A tyrosine on one of the target's helices marks this binding site, which stretches from that helix to a neighbouring strand. The target is a Bet v I/Major latex protein domain-containing protein from the indigoferoid/millettioid clade of legumes, and the binder is a 67-residue minibinder. All structures and outcomes described here are computed predictions rather than laboratory measurements.

Target sequence: MTLAGKISIEIGVHATAAKWFTLYTRKLYHVQNLTDRIHGVKLHHGHDWHLNESIKQWTYTIEGKVIRCHESVESVDEANKRIIYKLFNGDIDHQFKIFKLIFQAIEGDGSAVIKWTIEYERVDEEVDPPYGYIECLHKCTRDIDDSLLKE

Starting binder: MSEEEVEELLERLGGDITITEDLIAYIIELLESGEITEEQRAKLQKFVNSFKRIFFVFEEEVLEEEQ

This is the structural model for those sequences.
């Protein structure tokens, strides 16, 4: 059984793909205020939240456990409204040698679809695939959509 | 679905997959009515437990409220 894998989920949302993409590219620090699964985020290194070199520290809950990790942007594709994040250090290193979180906002007919993909490599076979992260992303996406609609 | 087909599904679930409402519904239906081994059942149940609450508002709870 391979340690590497890729899990995706597609979530129908009511806010526009442009509004979603703007949140993640220009207002990332607001995400901590939009869902109860995220307890905080702060700049760990760097001066700008959205530069590739900036490192953020996130605190959040996965399957009832508080998790802390660092995150940085690997790439931003504005044409496809796609962002690749690297998650590393902290609690991530205990479970995953590689953890990439890929956001994509896909425009629909009066609505949008948010696609989250996790590309990962487990540290060993005792670690489960990151199913709990997919559940968390789904919950967060629902909460964020509700908040974006109120704006 | 044969035991071989279920085993191939289980291998796919541990690799590259897209989690959809249709996939989870299919696995739940397989758990309820499929000809699967107890080992396959345990693996499928473990997999679906992470996602069942996302797509289905606990059908068992809804049914009990109606009764």
């Amino acid at each position: 059984m391979t340690l590497a894998g890729k899990i995706s989920i597609e979530i129908g949302v009511h806010a526009t793909a442009a509004k979603w993409f703007t949140l993640y590219t220009r207002k990332l620090y607001h995400v901590q205020n939009l869902t109860d699964r995220i307890h905080g985020v702060k700049l760990h290194h760097g001066h700008d939240w959205h530069l590739n070199e900036s490192i953020k520290q996130w605190t959040y809950t996965i399957e009832g456990k508080v998790i802390r990790c660092h995150e940085s942007v690997e790439s931003v594709d504005e044409a496809n409204k796609r962002i690749i994040y690297k998650l590393f250090n902290g609690d991530i290193d205990h479970q995953f040698k590689i953890f990439k979180l890929i956001f994509q906002a896909i425009e629909g007919d009066g609505s949008a679809v948010i696609k989250w993909t996790i590309e990962y490599e487990r540290v060993d076979e005792e670690v489960d695939p990151p199913y709990g992260y997919i559940e968390c992303l789904h919950k967060c996406t629902r909460d964020i959509d509700d908040s974006l609609l109120k704006e | 679905m044969s035991e071989e087909e279920v085993e191939e599904l289980l291998e796919r679930l541990g690799g590259d997959i897209t989690i959809t409402e249709d996939l989870i519904a299919y696995i739940i239906e397989l758990l309820e009515s499929g000809e699967i081994t107890e080992e396959q059942r345990a693996k499928l149940q473990k997999f679906v437990n992470s996602f069942k609450r996302i797509f289905f508002v606990f059908e068992e709870e809804v049914l009990e409220e109606e009764q």

The tyrosine is target Tyr131. At the start, binder Leu13, Phe47, Ser50 and Phe51 gather around it, while a binder loop, residues 16 to 19, runs along the target strand from Lys6 to Ile9. Each round alters the working design, meaning the best so far, and is compared with it.

## Round 1: position 54

What does Ile54→Thr do in the binder's fourth helix?

Result: It is predicted to weaken binding, and the change is dropped. Ile54 rests against Glu135 and His138 on the target helix, whereas the threonine variant yields no reliable bound structure. Threonine is also branched but is smaller and polar, so the loss of nonpolar surface is a likely cause.

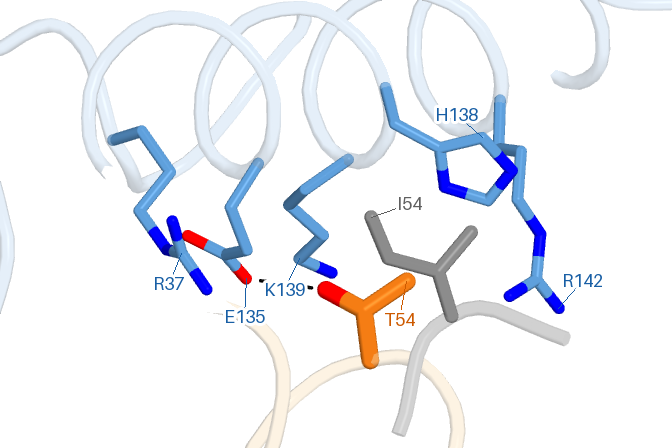
Ile54→Thr near target Arg37, Glu135, His138, Lys139 and Arg142, with the old side chain gray, the new one orange and target residues blue. Each close-up shows one of several predicted models, with close polar atoms joined by dashes; a bond that most other predictions lack is treated as absent in the text.

## Round 2: position 36

How does Ile36→Leu fare in a binder loop?

Result: Predicted affinity is about the same, so Ile36 stays. Neither residue makes lasting contact with the target, and the two are alike in size and hydrophobicity.

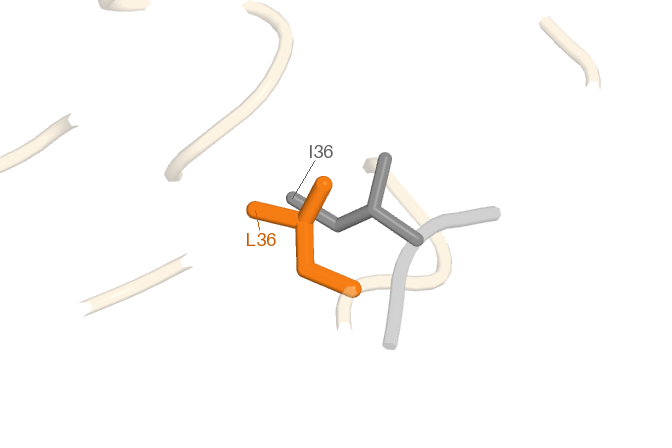
Ile36→Leu, with no target residue near enough to draw.

## Round 3: position 19

What follows from Ile19→Val in the binder loop beside the target strand?

Result: Binding is predicted to be essentially unchanged, and isoleucine is retained. Ile19 touches target Ile7 and Ile9, and its backbone hydrogen-bonds to that of Ser8. Valine, one carbon shorter, gives up only Ile9, a contact that seems dispensable here.

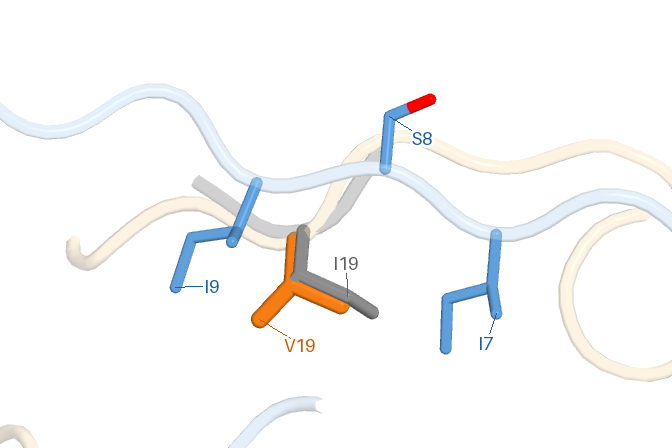
Ile19→Val beside target Ile7, Ser8 and Ile9.

## Round 4: position 55

What is the effect of Phe55→Tyr in the binder's fourth helix?

Result: No real shift in affinity is expected, and the change is set aside. Phe55 only grazes target Ile9, and tyrosine finds no steady partner for its ring or hydroxyl. Elsewhere, the backbone of binder Gly14 gains a hydrogen bond to target Tyr120, with no net benefit.

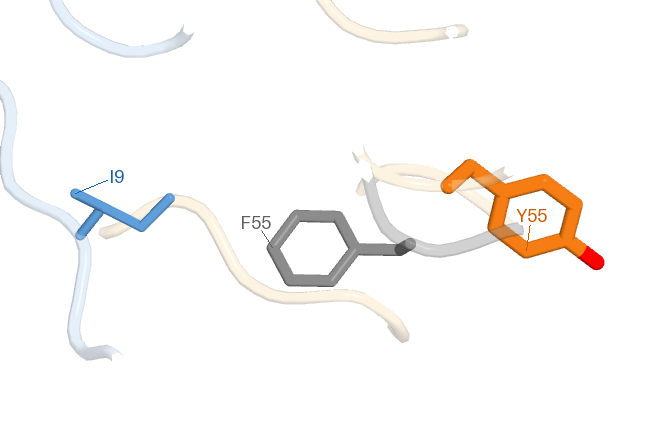
Phe55→Tyr near target Ile9.

## Round 5: positions 47 and 51

How does the binder respond to Phe47→Gly/Phe51→Tyr?

Result: The pair is predicted to diminish binding and is discarded. Phe47, in the third helix, leans on target Tyr131, and Phe51, in the following loop, lies against Tyr131 and Ile134. The variant cannot be placed on the target with confidence. Glycine removes a ring and may loosen the helix, while tyrosine brings a hydroxyl to a nonpolar patch; either or both could be responsible.

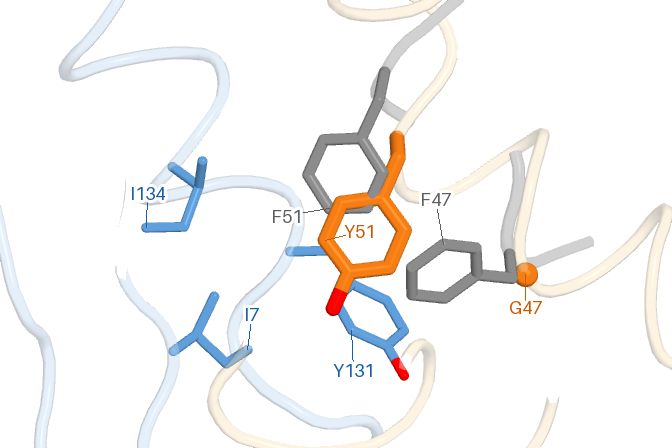
Phe47→Gly/Phe51→Tyr, with the variant laid onto the earlier design's pose near target Ile7, Tyr131 and Ile134.

## Round 6: position 14

What comes of Gly14→Glu in the binder's first helix?

Result: Predicted affinity is higher, and Glu14 enters the working design. Gly14 only brushes target Tyr120 and Tyr131, whereas Glu14 hydrogen-bonds to Tyr120 through its backbone. That bond appeared in round 4 without a gain, so it is probably not the whole explanation. Glutamate also suits a helix better than glycine and may steady this segment.

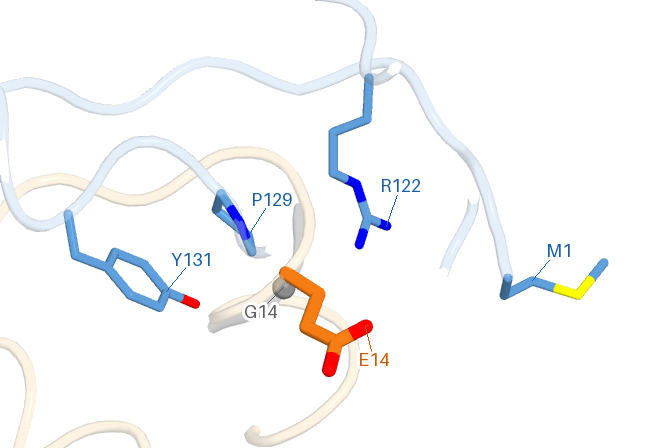
Gly14→Glu near target Met1, Arg122, Pro129 and Tyr131.

## Round 7: position 17

What does Ile17→Val do in the binder's strand-facing loop?

Result: It leaves predicted affinity roughly level and is not adopted. Both residues form backbone hydrogen bonds with target Lys6 and Ser8, and both sit against Ile7. Valine keeps isoleucine's branch at the beta carbon, a shape that suits an extended backbone.

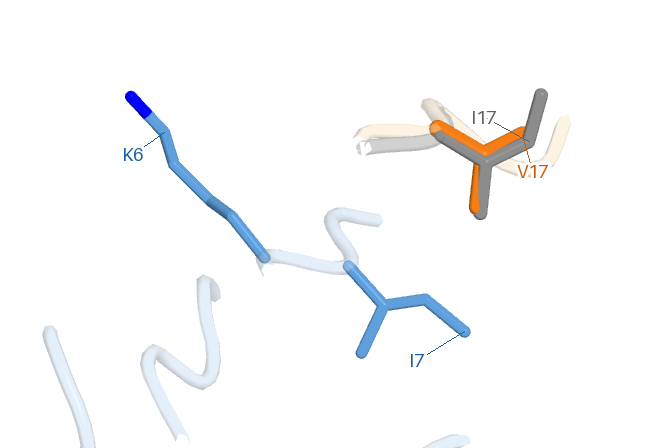
Ile17→Val beside target Lys6 and Ile7.

## Round 8: positions 8, 13 and 50

What happens with Glu8→Ala/Leu13→Ile/Ser50→His in the binder's first and third helices?

Result: Together they are predicted to boost binding, and all are carried forward. Position 8 has no steady target contact either way, and Ile13 keeps the backbone hydrogen bond that Leu13 made to target Tyr131. His50 lies against Tyr131 as serine did, but its longer side chain also hydrogen-bonds to target Glu63. That bond is a plausible contributor, though this round cannot divide the credit.

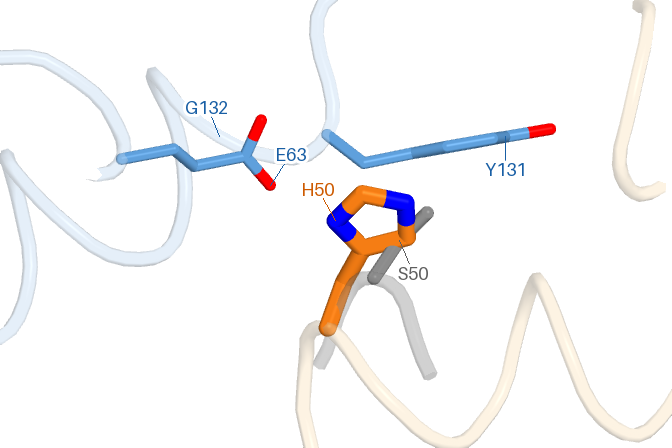
Ser50→His near target Glu63, Tyr131 and Gly132.

## Round 9: position 51

How does Phe51→Ala affect the binder?

Result: It is expected to reduce affinity, so Phe51 remains. Alanine's methyl group no longer reaches target Tyr131 and Ile134. Binder Ile19 now meets Tyr131, and Ile54 meets Ile134 and makes a backbone hydrogen bond to His138. However, the hydrogen bonds from binder Ile13 to Tyr131 and from His50 to target Glu63 disappear. The ring apparently fills a space that its neighbours cannot cover without disturbing other contacts.

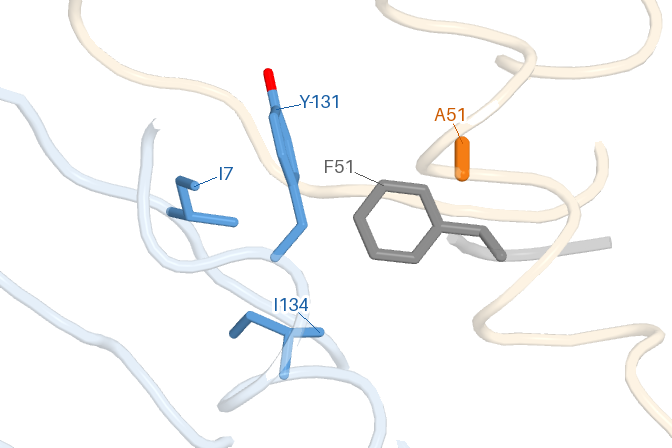
Phe51→Ala near target Ile7, Tyr131 and Ile134.

## Round 10: position 17

What is the outcome of Ile17→Leu in the binder?

Result: Predicted affinity is far lower, and the change is rejected. Isoleucine touches target Ile7 while its backbone pairs with Lys6 and Ser8, but with leucine no dependable complex emerges. Leucine has the same atoms and branches one carbon farther out. Since valine was tolerated, this position probably needs beta branching rather than hydrophobicity alone.

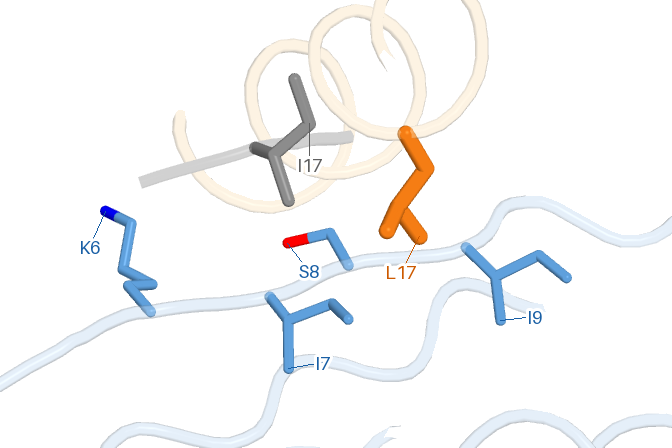
Ile17→Leu, with the variant laid onto the earlier design's pose beside target Lys6, Ile7, Ser8 and Ile9.

## Round 11: position 17

How does Ile17→Val fare in the current working design?

Result: This time it is predicted to strengthen binding, and Val17 is kept. The backbone bonds to target Lys6 and Ser8 and the contact with Ile7 are unchanged, so they do not explain the gain. The binder has acquired the round 8 changes since valine was last tried, and its effect may depend on that background.

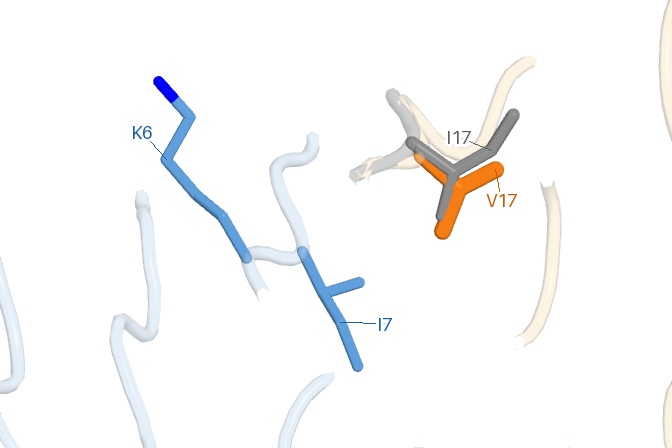
Ile17→Val next to target Lys6 and Ile7.

## Round 12: position 50

What does His50→Asn do in the binder's third helix?

Result: It is predicted to weaken binding greatly, and His50 stays. Asparagine still touches target Tyr131 but loses the hydrogen bond to Glu63. Like the original serine, it is polar yet shorter than histidine and has no ring. Histidine's reach and flat face may both matter here.

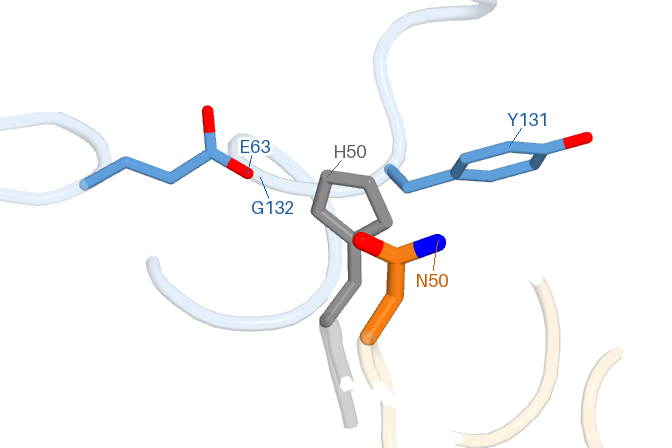
His50→Asn near target Glu63, Tyr131 and Gly132.

## Round 13: position 19

What does Ile19→Val do to the binder as it now stands?

Result: Predicted affinity again holds about steady, and Ile19 is left in place. Valine keeps target Ile7 and the backbone bond to Ser8 but loses Ile9, while binder Lys46 gains a packing contact with target Asp128. Either beta-branched residue appears to serve.

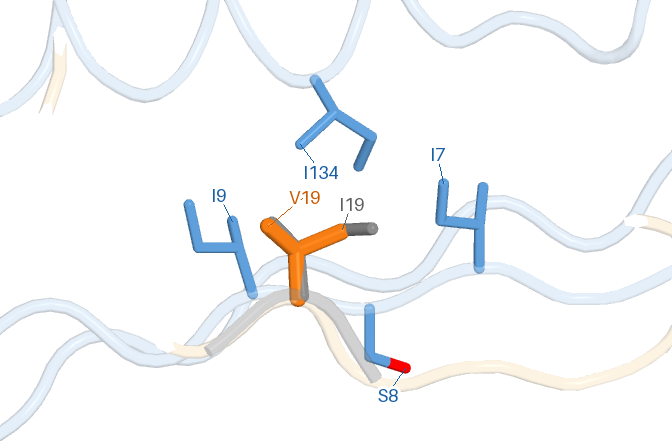
Ile19→Val near target Ile7, Ser8, Ile9 and Ile134.

## Round 14: positions 42 and 46

What follows from Ala42→Arg/Lys46→Glu in the binder's third helix?

Result: The pair is expected to enhance affinity and joins the working design. Lys46's salt bridge with target Asp128 is lost, and neither new residue holds a target contact.

The interface instead shifts along the strand. Binder Thr18 and Thr20 settle against target Glu10, and Ile19 pairs with its backbone. Meanwhile, binder Gly15 and Val17 lose their backbone bonds to Lys6, and Ile13 loses its bond to Tyr131. Arg42 and Glu46, a helical turn apart, might stabilise each other, or losing the salt bridge might free the binder to move. Neither change was tested alone.

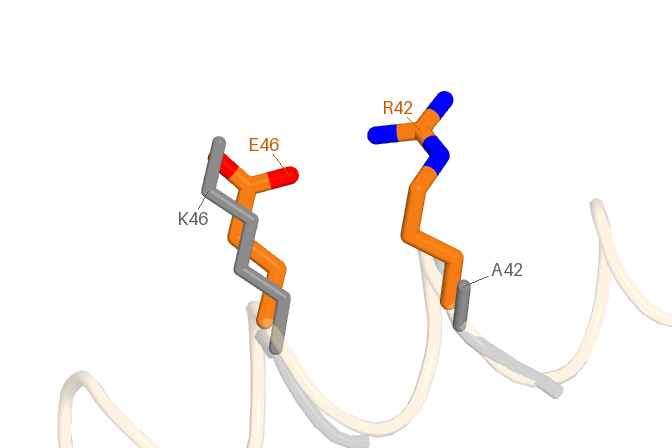
Ala42→Arg/Lys46→Glu, with the old binder laid onto the new pose and no target residue near enough to draw.

## Round 15: position 3

What is the effect of Glu3→Asn near the start of the binder?

Result: It is predicted to diminish binding sharply and is not kept. Neither residue has a steady target contact, yet binder Thr18, Ile19 and Thr20 lose target Glu10, and the earlier backbone bonds to Lys6 and Tyr131 return. Glutamate often stabilises the beginning of a helix, but the contacts do not explain how this distant change moves the interface.

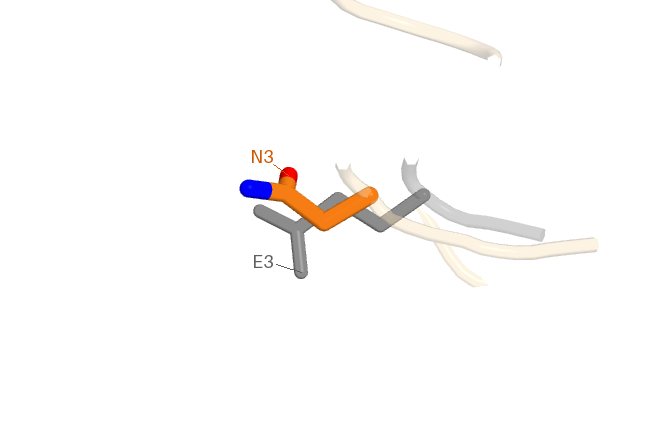
Glu3→Asn, with the old binder laid onto the new pose and no target residue near enough to draw.

## Round 16: position 43

How does Lys43→Arg fare in the binder's third helix?

Result: Predicted affinity is much lower, so Lys43 is retained. The positive charge is preserved, and neither side chain engages the target. Still, binder Thr18 and Ile19 let go of target Glu10, Ile19 leaves Ile9, and the older bonds to Lys6 and Tyr131 reappear. The cause is unclear, but the resemblance to round 15 suggests that the newer arrangement is easily upset.

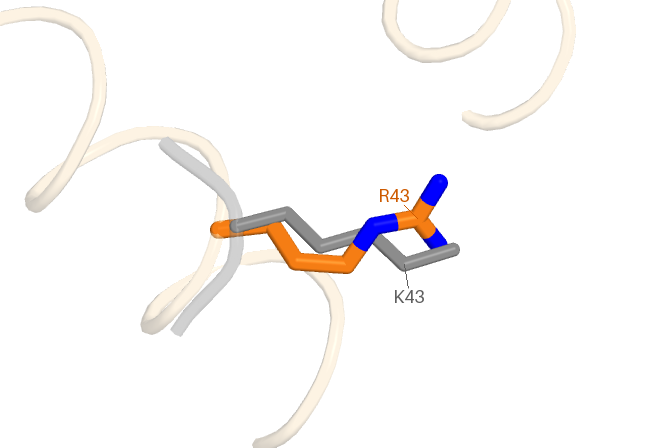
Lys43→Arg, with the old binder laid onto the new pose and no target residue near enough to draw.

## What this target wants

The best design comes from round 14 and carries Glu8→Ala/Leu13→Ile/Gly14→Glu/Ile17→Val/Ala42→Arg/Lys46→Glu/Ser50→His. Its predicted affinity is far higher than the starting binder's, and its interface is modelled with confidence.

Final binder: MSEEEVEALLERIEGDVTITEDLIAYIIELLESGEITEEQRRKLQEFVNHFKRIFFVFEEEVLEEEQ

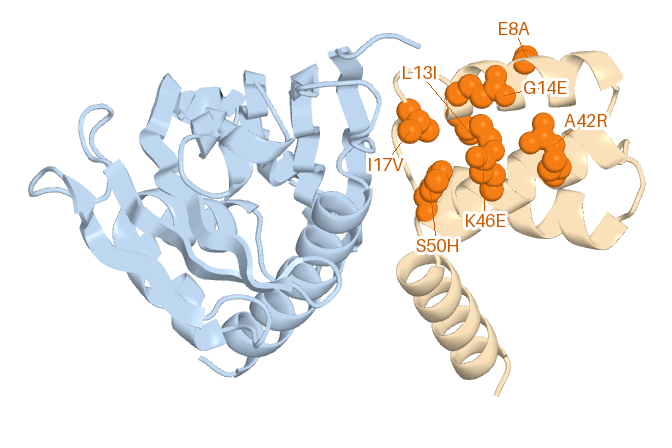
The whole final complex, with the target pale blue, the binder pale orange and side chains that differ from the start as orange spheres.

Along the target strand, the predictions favor an extended binder loop with beta-branched side chains: valine at 17, and isoleucine or valine at 19. In the final model this loop pairs its backbone with target Ser8 and Glu10, supported by Thr18 and Thr20, while Asp16 holds Lys6.

Against the target helix, they favor rings and nonpolar bulk: binder His50 on Tyr131, Phe51 on Tyr131 and Ile134, and Ile54 among Ile9, Ile134, Glu135 and His138. Farther along, the backbones of binder Lys52 and Arg53 hydrogen-bond to target Glu135, Val57 touches His138 and Arg142, and Glu61 forms a salt bridge with Arg142. Those positions went untested, including Arg53, which sits near the like charge of target Arg37.

The predictions also favor glutamate over glycine at binder position 14, and Arg42 together with Glu46 despite the lost salt bridge. They argue against leucine at 17, asparagine at 50, alanine at 51, threonine at 54, and Gly47 combined with Tyr51. Asparagine at 3 and arginine at 43 are also best avoided, even though neither position makes steady contact with the target.